# Shaping a minibinder against a halobacterial DUF1292 protein

The starting design is a 93-residue minibinder set against a DUF1292 domain-containing protein from Halobacteria.

Target: MAETHEGLLTGHNFSNGEHYYTVTVPRRGQTDKPVFHLEEEEESMQAILQYNAYSDLTELLNDRPSNTEILVKEVDGQYEIAVEEMNQKA

Starting binder: SDYVEITATATVVDGKVTDIKAEVNGEEVSVDDFLDVIAKYGITKDDITSMLKSAANYKKLFPDDFEEYRTGPFPGNLYDQDENGDISVTIIQ

The binder's second helix lies along target G11, H12 and N13 and reaches R64. Binder N77 and Y79 hydrogen-bond to the target's backbone, while binder I43, F62 and F74 pack on the surrounding surface. All structures and binding effects here are computed; nothing is measured.

Each design makes two replacements in the running best, initially the starting binder, and is compared with it.

## Design 1

Binder S50 hydrogen-bonds to target H12 and R64, and binder M51 packs on target H12 and N13. How do S to N at position 50 and M to E at position 51 alter the interaction?

Prediction: It is greatly diminished. No reliable complex emerges, perhaps because a charged carboxylate suits methionine's packing site poorly.

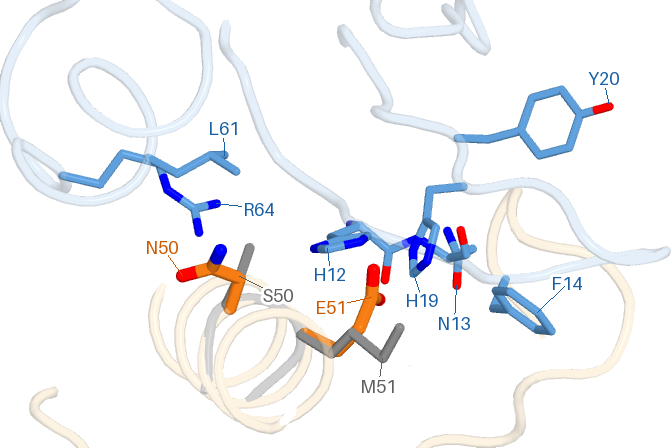
Replacements at 50 and 51 overlaid on the earlier pose near target H12, N13 and R64, with old side chains gray, new ones orange and target residues blue. These views use one predicted model apiece and draw its polar contacts as dashes; only those that persist from model to model count as bonds in the text.

## Design 2

Binder Y41 grazes target F14, and binder Y58 packs on target T10. True or false: Y to K at position 41 with Y to P at position 58 would cost binding.

Prediction: True, much is lost, and the docking becomes uncertain. Proline lacks a backbone NH and may disrupt the second helix.

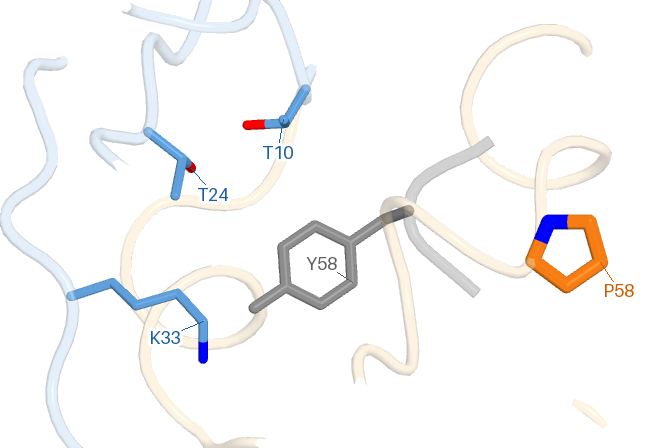
Y to P at position 58, overlaid near target T10, T24 and K33.

## Design 3

Binder I43 packs on target F14, which binder I91 only brushes. Categorise I to Y at position 43 with I to V at position 91: affinity-enhancing, affinity-reducing or affinity-neutral.

Prediction: Strongly affinity-reducing. The binder finds no dependable placement; a rigid ring may fit badly against target F14.

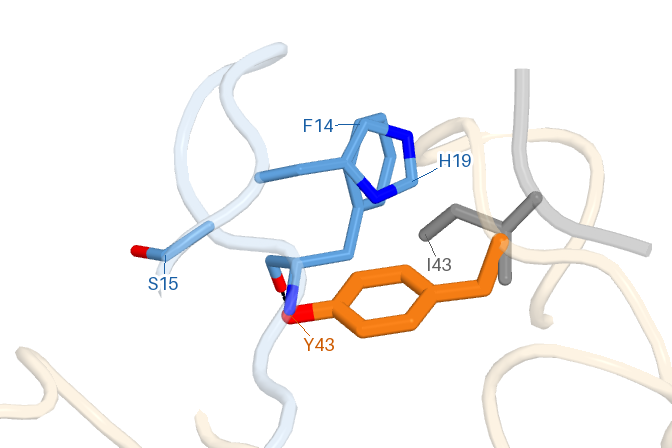
I to Y at position 43, near target F14, S15 and H19.

## Design 4

Binder I43 rests on target F14, and binder D65 forms a salt bridge with target K33. State how I to T at position 43 and D to E at position 65 alter the interaction.

Prediction: It is diminished. Binder E65 keeps the bridge, but T43 packs on target H19 instead, and binder Y69 and N77 each lose a hydrogen bond to the target's backbone. Threonine may be too small and polar to cover target F14.

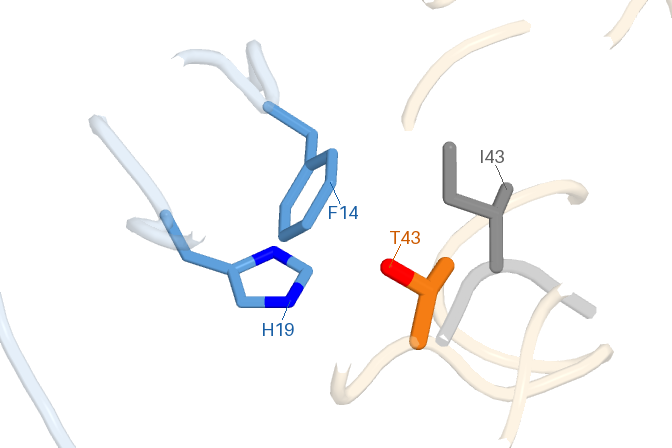
I to T at position 43, beside target F14 and H19.

## Design 5

Binder M51 lies on target H12 and N13, and binder I91 skims target F14. True or false: M to S at position 51 with I to K at position 91 would cost binding.

Prediction: True, heavily, with no credible docking left. Serine probably cannot fill methionine's space, though the lysine may contribute.

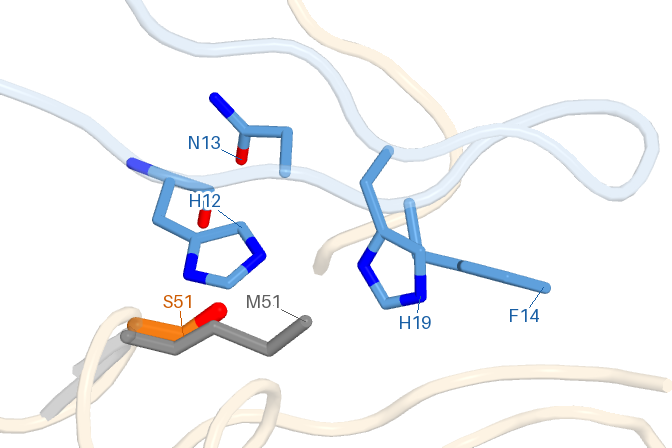
M to S at position 51, overlaid near target H12, N13 and F14.

## Design 6

Binder M51 contacts target H12 and N13; binder F62 covers target L8, T24, P26 and K33. Categorise the affinity effect of M to D at position 51 with F to Q at position 62.

Prediction: Sharply affinity-reducing. The complex is unresolved, plausibly because two hydrophobic packing residues turn polar.

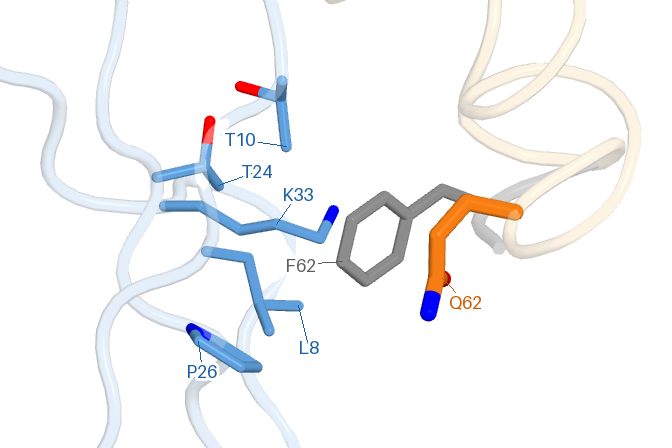
F to Q at position 62, overlaid near target L8, T24, P26 and K33.

## Design 7

Binder G15 has no lasting target contact, whereas binder M51 meets target H12 and N13. How do G to Y at position 15 and M to F at position 51 alter the interaction?

Prediction: It is greatly diminished, without a trustworthy pose. Position 51 may need methionine's flexible shape as well as its hydrophobicity, or losing the loop glycine may strain the binder.

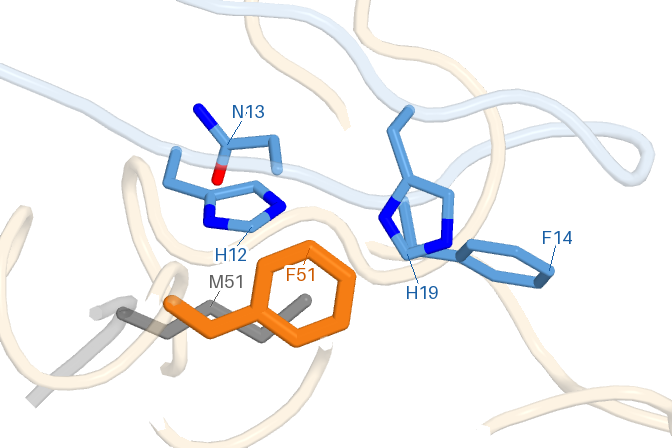
M to F at position 51, overlaid near target H12, N13 and F14.

## Design 8

Binder S50 bonds to target H12 and R64, and binder F62 sits on target L8, T24, P26 and K33. True or false: S to N at position 50 with F to Y at position 62 would cost binding.

Prediction: True, by a wide margin, and the placement is unclear. Asparagine 50 recurs from design 1, hinting that serine's smallness matters.

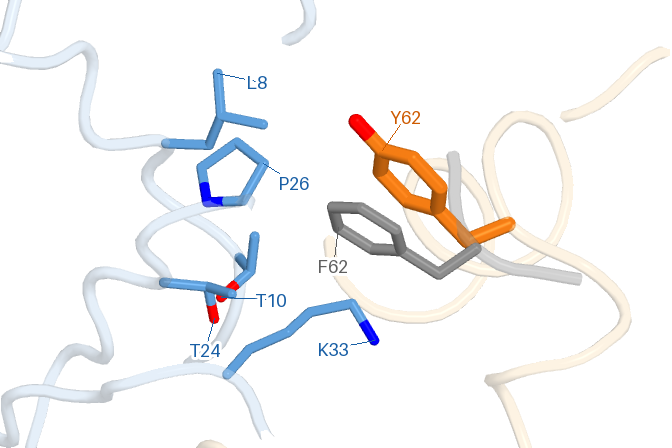
F to Y at position 62, overlaid near target L8, T24, P26 and K33.

## Design 9

Binder T71 has no persistent target contact, and binder P75 grazes target S15. Categorise the affinity effect of T to S at position 71 with P to F at position 75.

Prediction: Affinity-enhancing; this becomes the running best. Binder S71 stays clear, F75 packs on target S15, and binder K53 gains contacts with target N62 and P65, although binder F74 leaves target H37. The added ring may help, but neither replacement is tested alone.

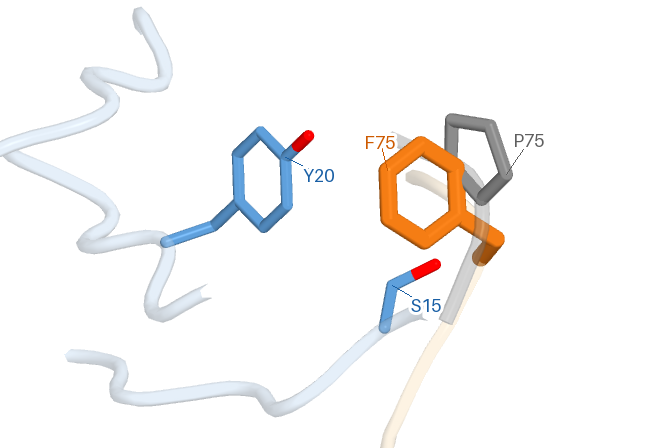
P to F at position 75, beside target S15 and Y20.

## Design 10

Binder Y41 now lacks steady target contact, and binder F62 packs on target L8 and T24. State how Y to M at position 41 and F to Y at position 62 alter the interaction.

Prediction: It is greatly diminished. No convincing complex forms, and the old contacts do not explain why.

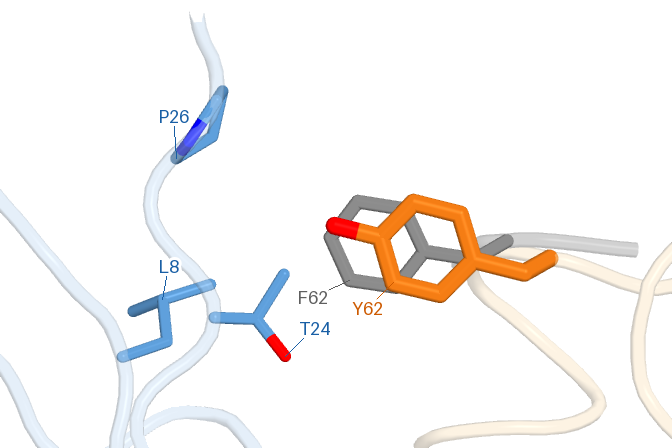
F to Y at position 62, overlaid near target L8, T24 and P26.

## Design 11

Binder Y41 stays off the target, while binder I43 packs on target F14. True or false: Y to M at position 41 with I to M at position 43 would cost binding.

Prediction: False; it gains binding, and both replacements join the running best. Binder M43 packs on target F14, and M41 brushes target F14 and G17. Hydrogen bonds around target L61 and N62 rearrange. Flexible, nonpolar methionine may fit the ring better than tyrosine or threonine at 43, though the pair shares the credit.

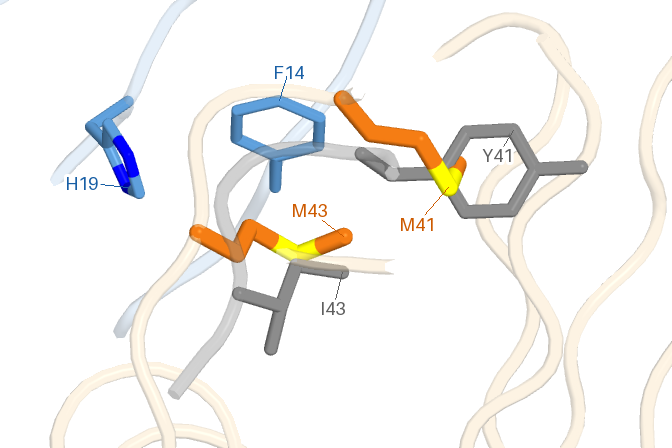
The methionine replacements at 41 and 43, near target F14 and H19.

## Design 12

Binder F62 now packs on target T24 and K33; binder P73 has no steady contact. Categorise the affinity effect of F to Y at position 62 with P to E at position 73.

Prediction: Roughly affinity-neutral, so the running best stands. Binder Y62 keeps the same partners, and E73 stays clear. The hydroxyl seems tolerable here, so design 10's loss may depend on its combination or background.

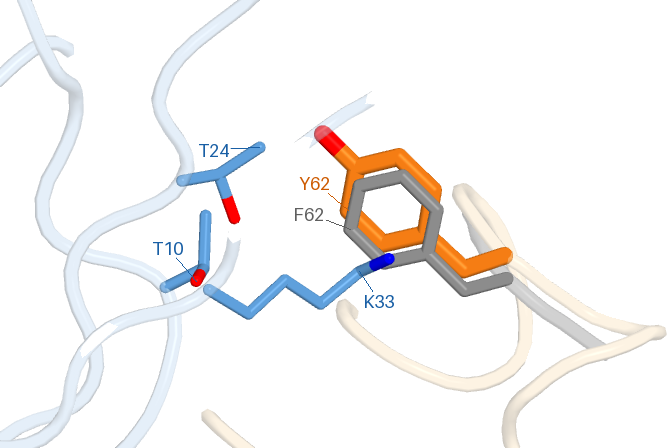
F to Y at position 62, beside target T10, T24 and K33.

## Design 13

Binder M41 brushes target F14 and G17, and binder M51 packs on target H12, N13 and F14. How do M to V at position 41 and M to I at position 51 alter the interaction?

Prediction: It is greatly diminished, and the docking is indeterminate. Branched side chains may not reach where methionine does.

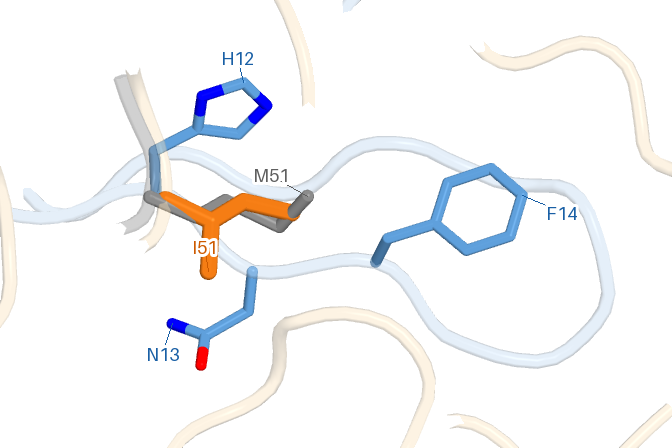
M to I at position 51, overlaid near target H12, N13 and F14.

## Design 14

Binder F74 packs on target N13, S15, Y20 and V35; binder Q93 hydrogen-bonds to target G17's backbone. True or false: F to M at position 74 with Q to R at position 93 would cost binding.

Prediction: True, a great deal, leaving no reliable pose. This patch may need a flat ring, though arginine could also disturb the backbone bond.

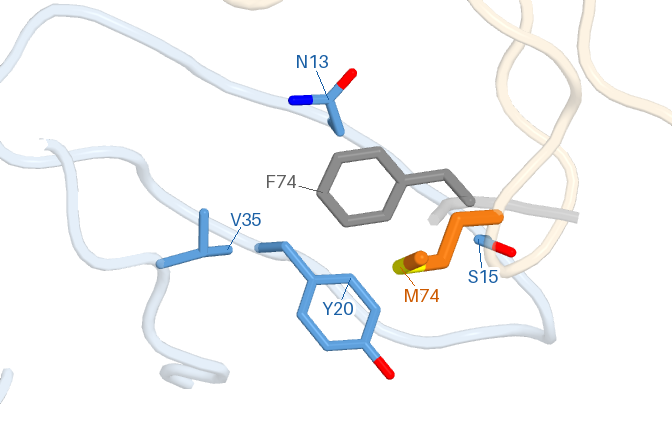
F to M at position 74, overlaid near target N13, S15, Y20 and V35.

## Design 15

Neither binder F66 nor L78 steadily touches the target. Categorise the affinity effect of F to Y at position 66 with L to K at position 78.

Prediction: Affinity-enhancing, and both enter the running best. Neither new residue makes steady contact. Binder N77 gains packing on target N13, while binder D46 loses its hydrogen bond to target N62. These contacts do not explain the gain.

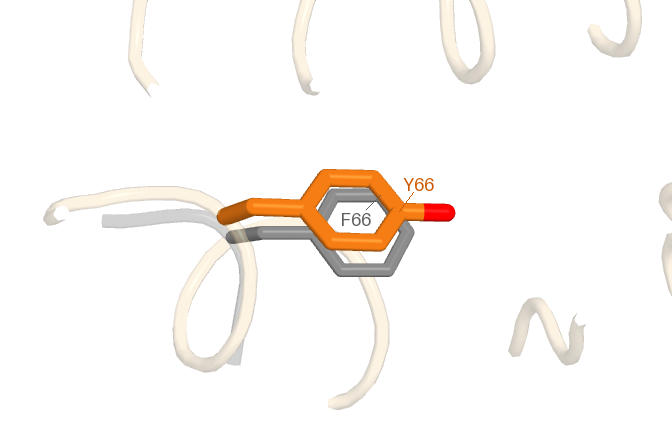
F to Y at position 66, with no target residue near enough to draw.

## Design 16

Binder Y69 packs on target G11 and bonds to target H12's backbone; binder F74 covers target N13, Y20 and V35. State how Y to N at position 69 and F to Y at position 74 alter the interaction.

Prediction: It is greatly diminished. Binder N69 loses steady contact, and Y74 merely grazes target N13 and T22. Asparagine is probably too short, and the added hydroxyl may displace the ring.

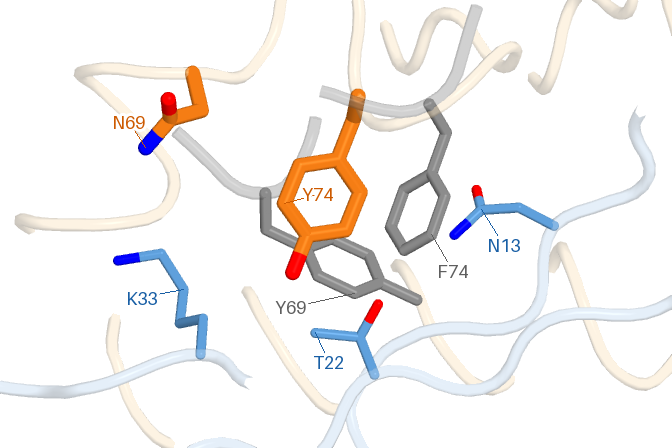
The replacements at 69 and 74 near target N13, T22 and K33, with the old binder overlaid on the new pose.

## Design 17

Binder S50 bonds to target H12 and packs on it and L61; binder F75's backbone bonds to target S15. True or false: S to E at position 50 with F to D at position 75 would cost binding.

Prediction: True, severely, with no clear docking. Glutamate may crowd serine's site, and two more negative charges may repel this acidic target.

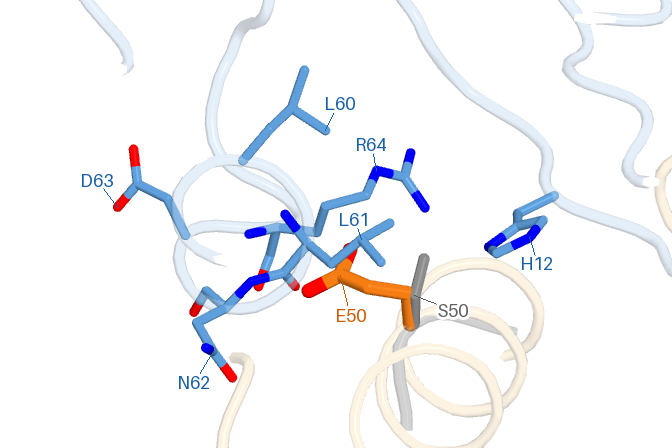
S to E at position 50, overlaid near target H12, L61 and R64.

## Design 18

Binder D47 packs on target H12 and H19, and binder Q93 bonds to target G17's backbone. Categorise the affinity effect of D to E at position 47 with Q to F at position 93.

Prediction: Strongly affinity-reducing, with the placement in doubt. Glutamate may be too long, and phenylalanine's side chain cannot make glutamine's hydrogen bond.

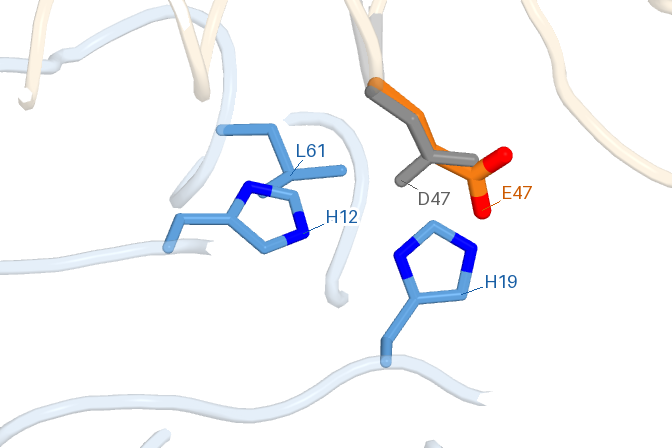
D to E at position 47, near target H12, H19 and L61.

## Design 19

Binder F74 rests on target N13, Y20 and V35, and binder Y79 bonds to target H12's backbone. How do F to W at position 74 and Y to K at position 79 alter the interaction?

Prediction: It is greatly diminished, and no dependable complex appears. Tryptophan may overfill the patch, while lysine gives up tyrosine's rigidly placed hydroxyl.

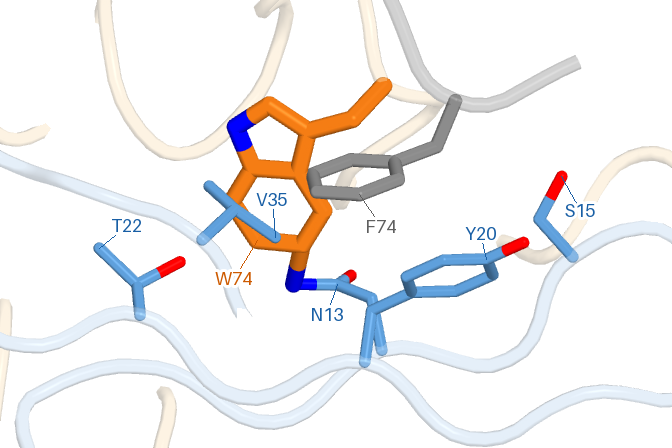
F to W at position 74, near target N13, Y20 and V35.

## What this target wants

The overall best is design 15, carrying M41, M43, Y66, S71, F75 and K78. It is predicted to bind far better than the start, with a confidently modelled interface.

Final binder: SDYVEITATATVVDGKVTDIKAEVNGEEVSVDDFLDVIAKMGMTKDDITSMLKSAANYKKLFPDDYEEYRSGPFFGNKYDQDENGDISVTIIQ

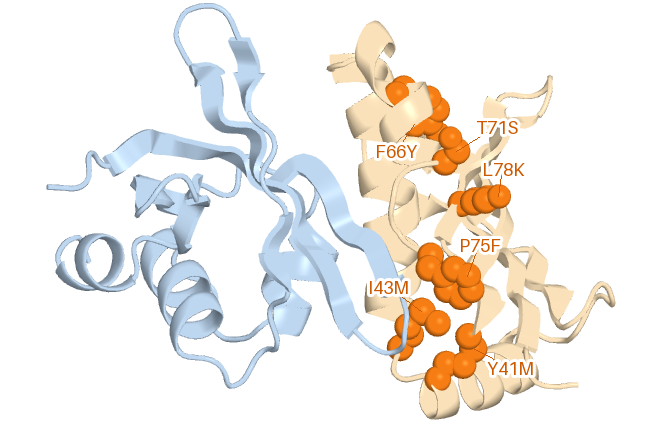
The final complex, with the target pale blue, the binder pale orange and side chains differing from the start as orange spheres.

The predictions favor close cover of the target strand from T10 to S15. On the binder, that means small S50 and short D47 against target H12, flexible M51 across target H12 to F14, and nonpolar M43 on target F14. Binder Y69, N77, Y79 and Q93 supply hydrogen bonds to the target's backbone.

Around this core, they favor phenylalanine at binder 74 over target Y20 and V35, aromatic rings at binder 58 and 62 near target T10 and T24, and an acid at binder 65 facing target K33.

They disfavor replacing binder M51 or F74, enlarging S50, putting threonine or tyrosine at 43, and introducing proline into the second helix. Because every replacement comes paired with another, these preferences remain inferences.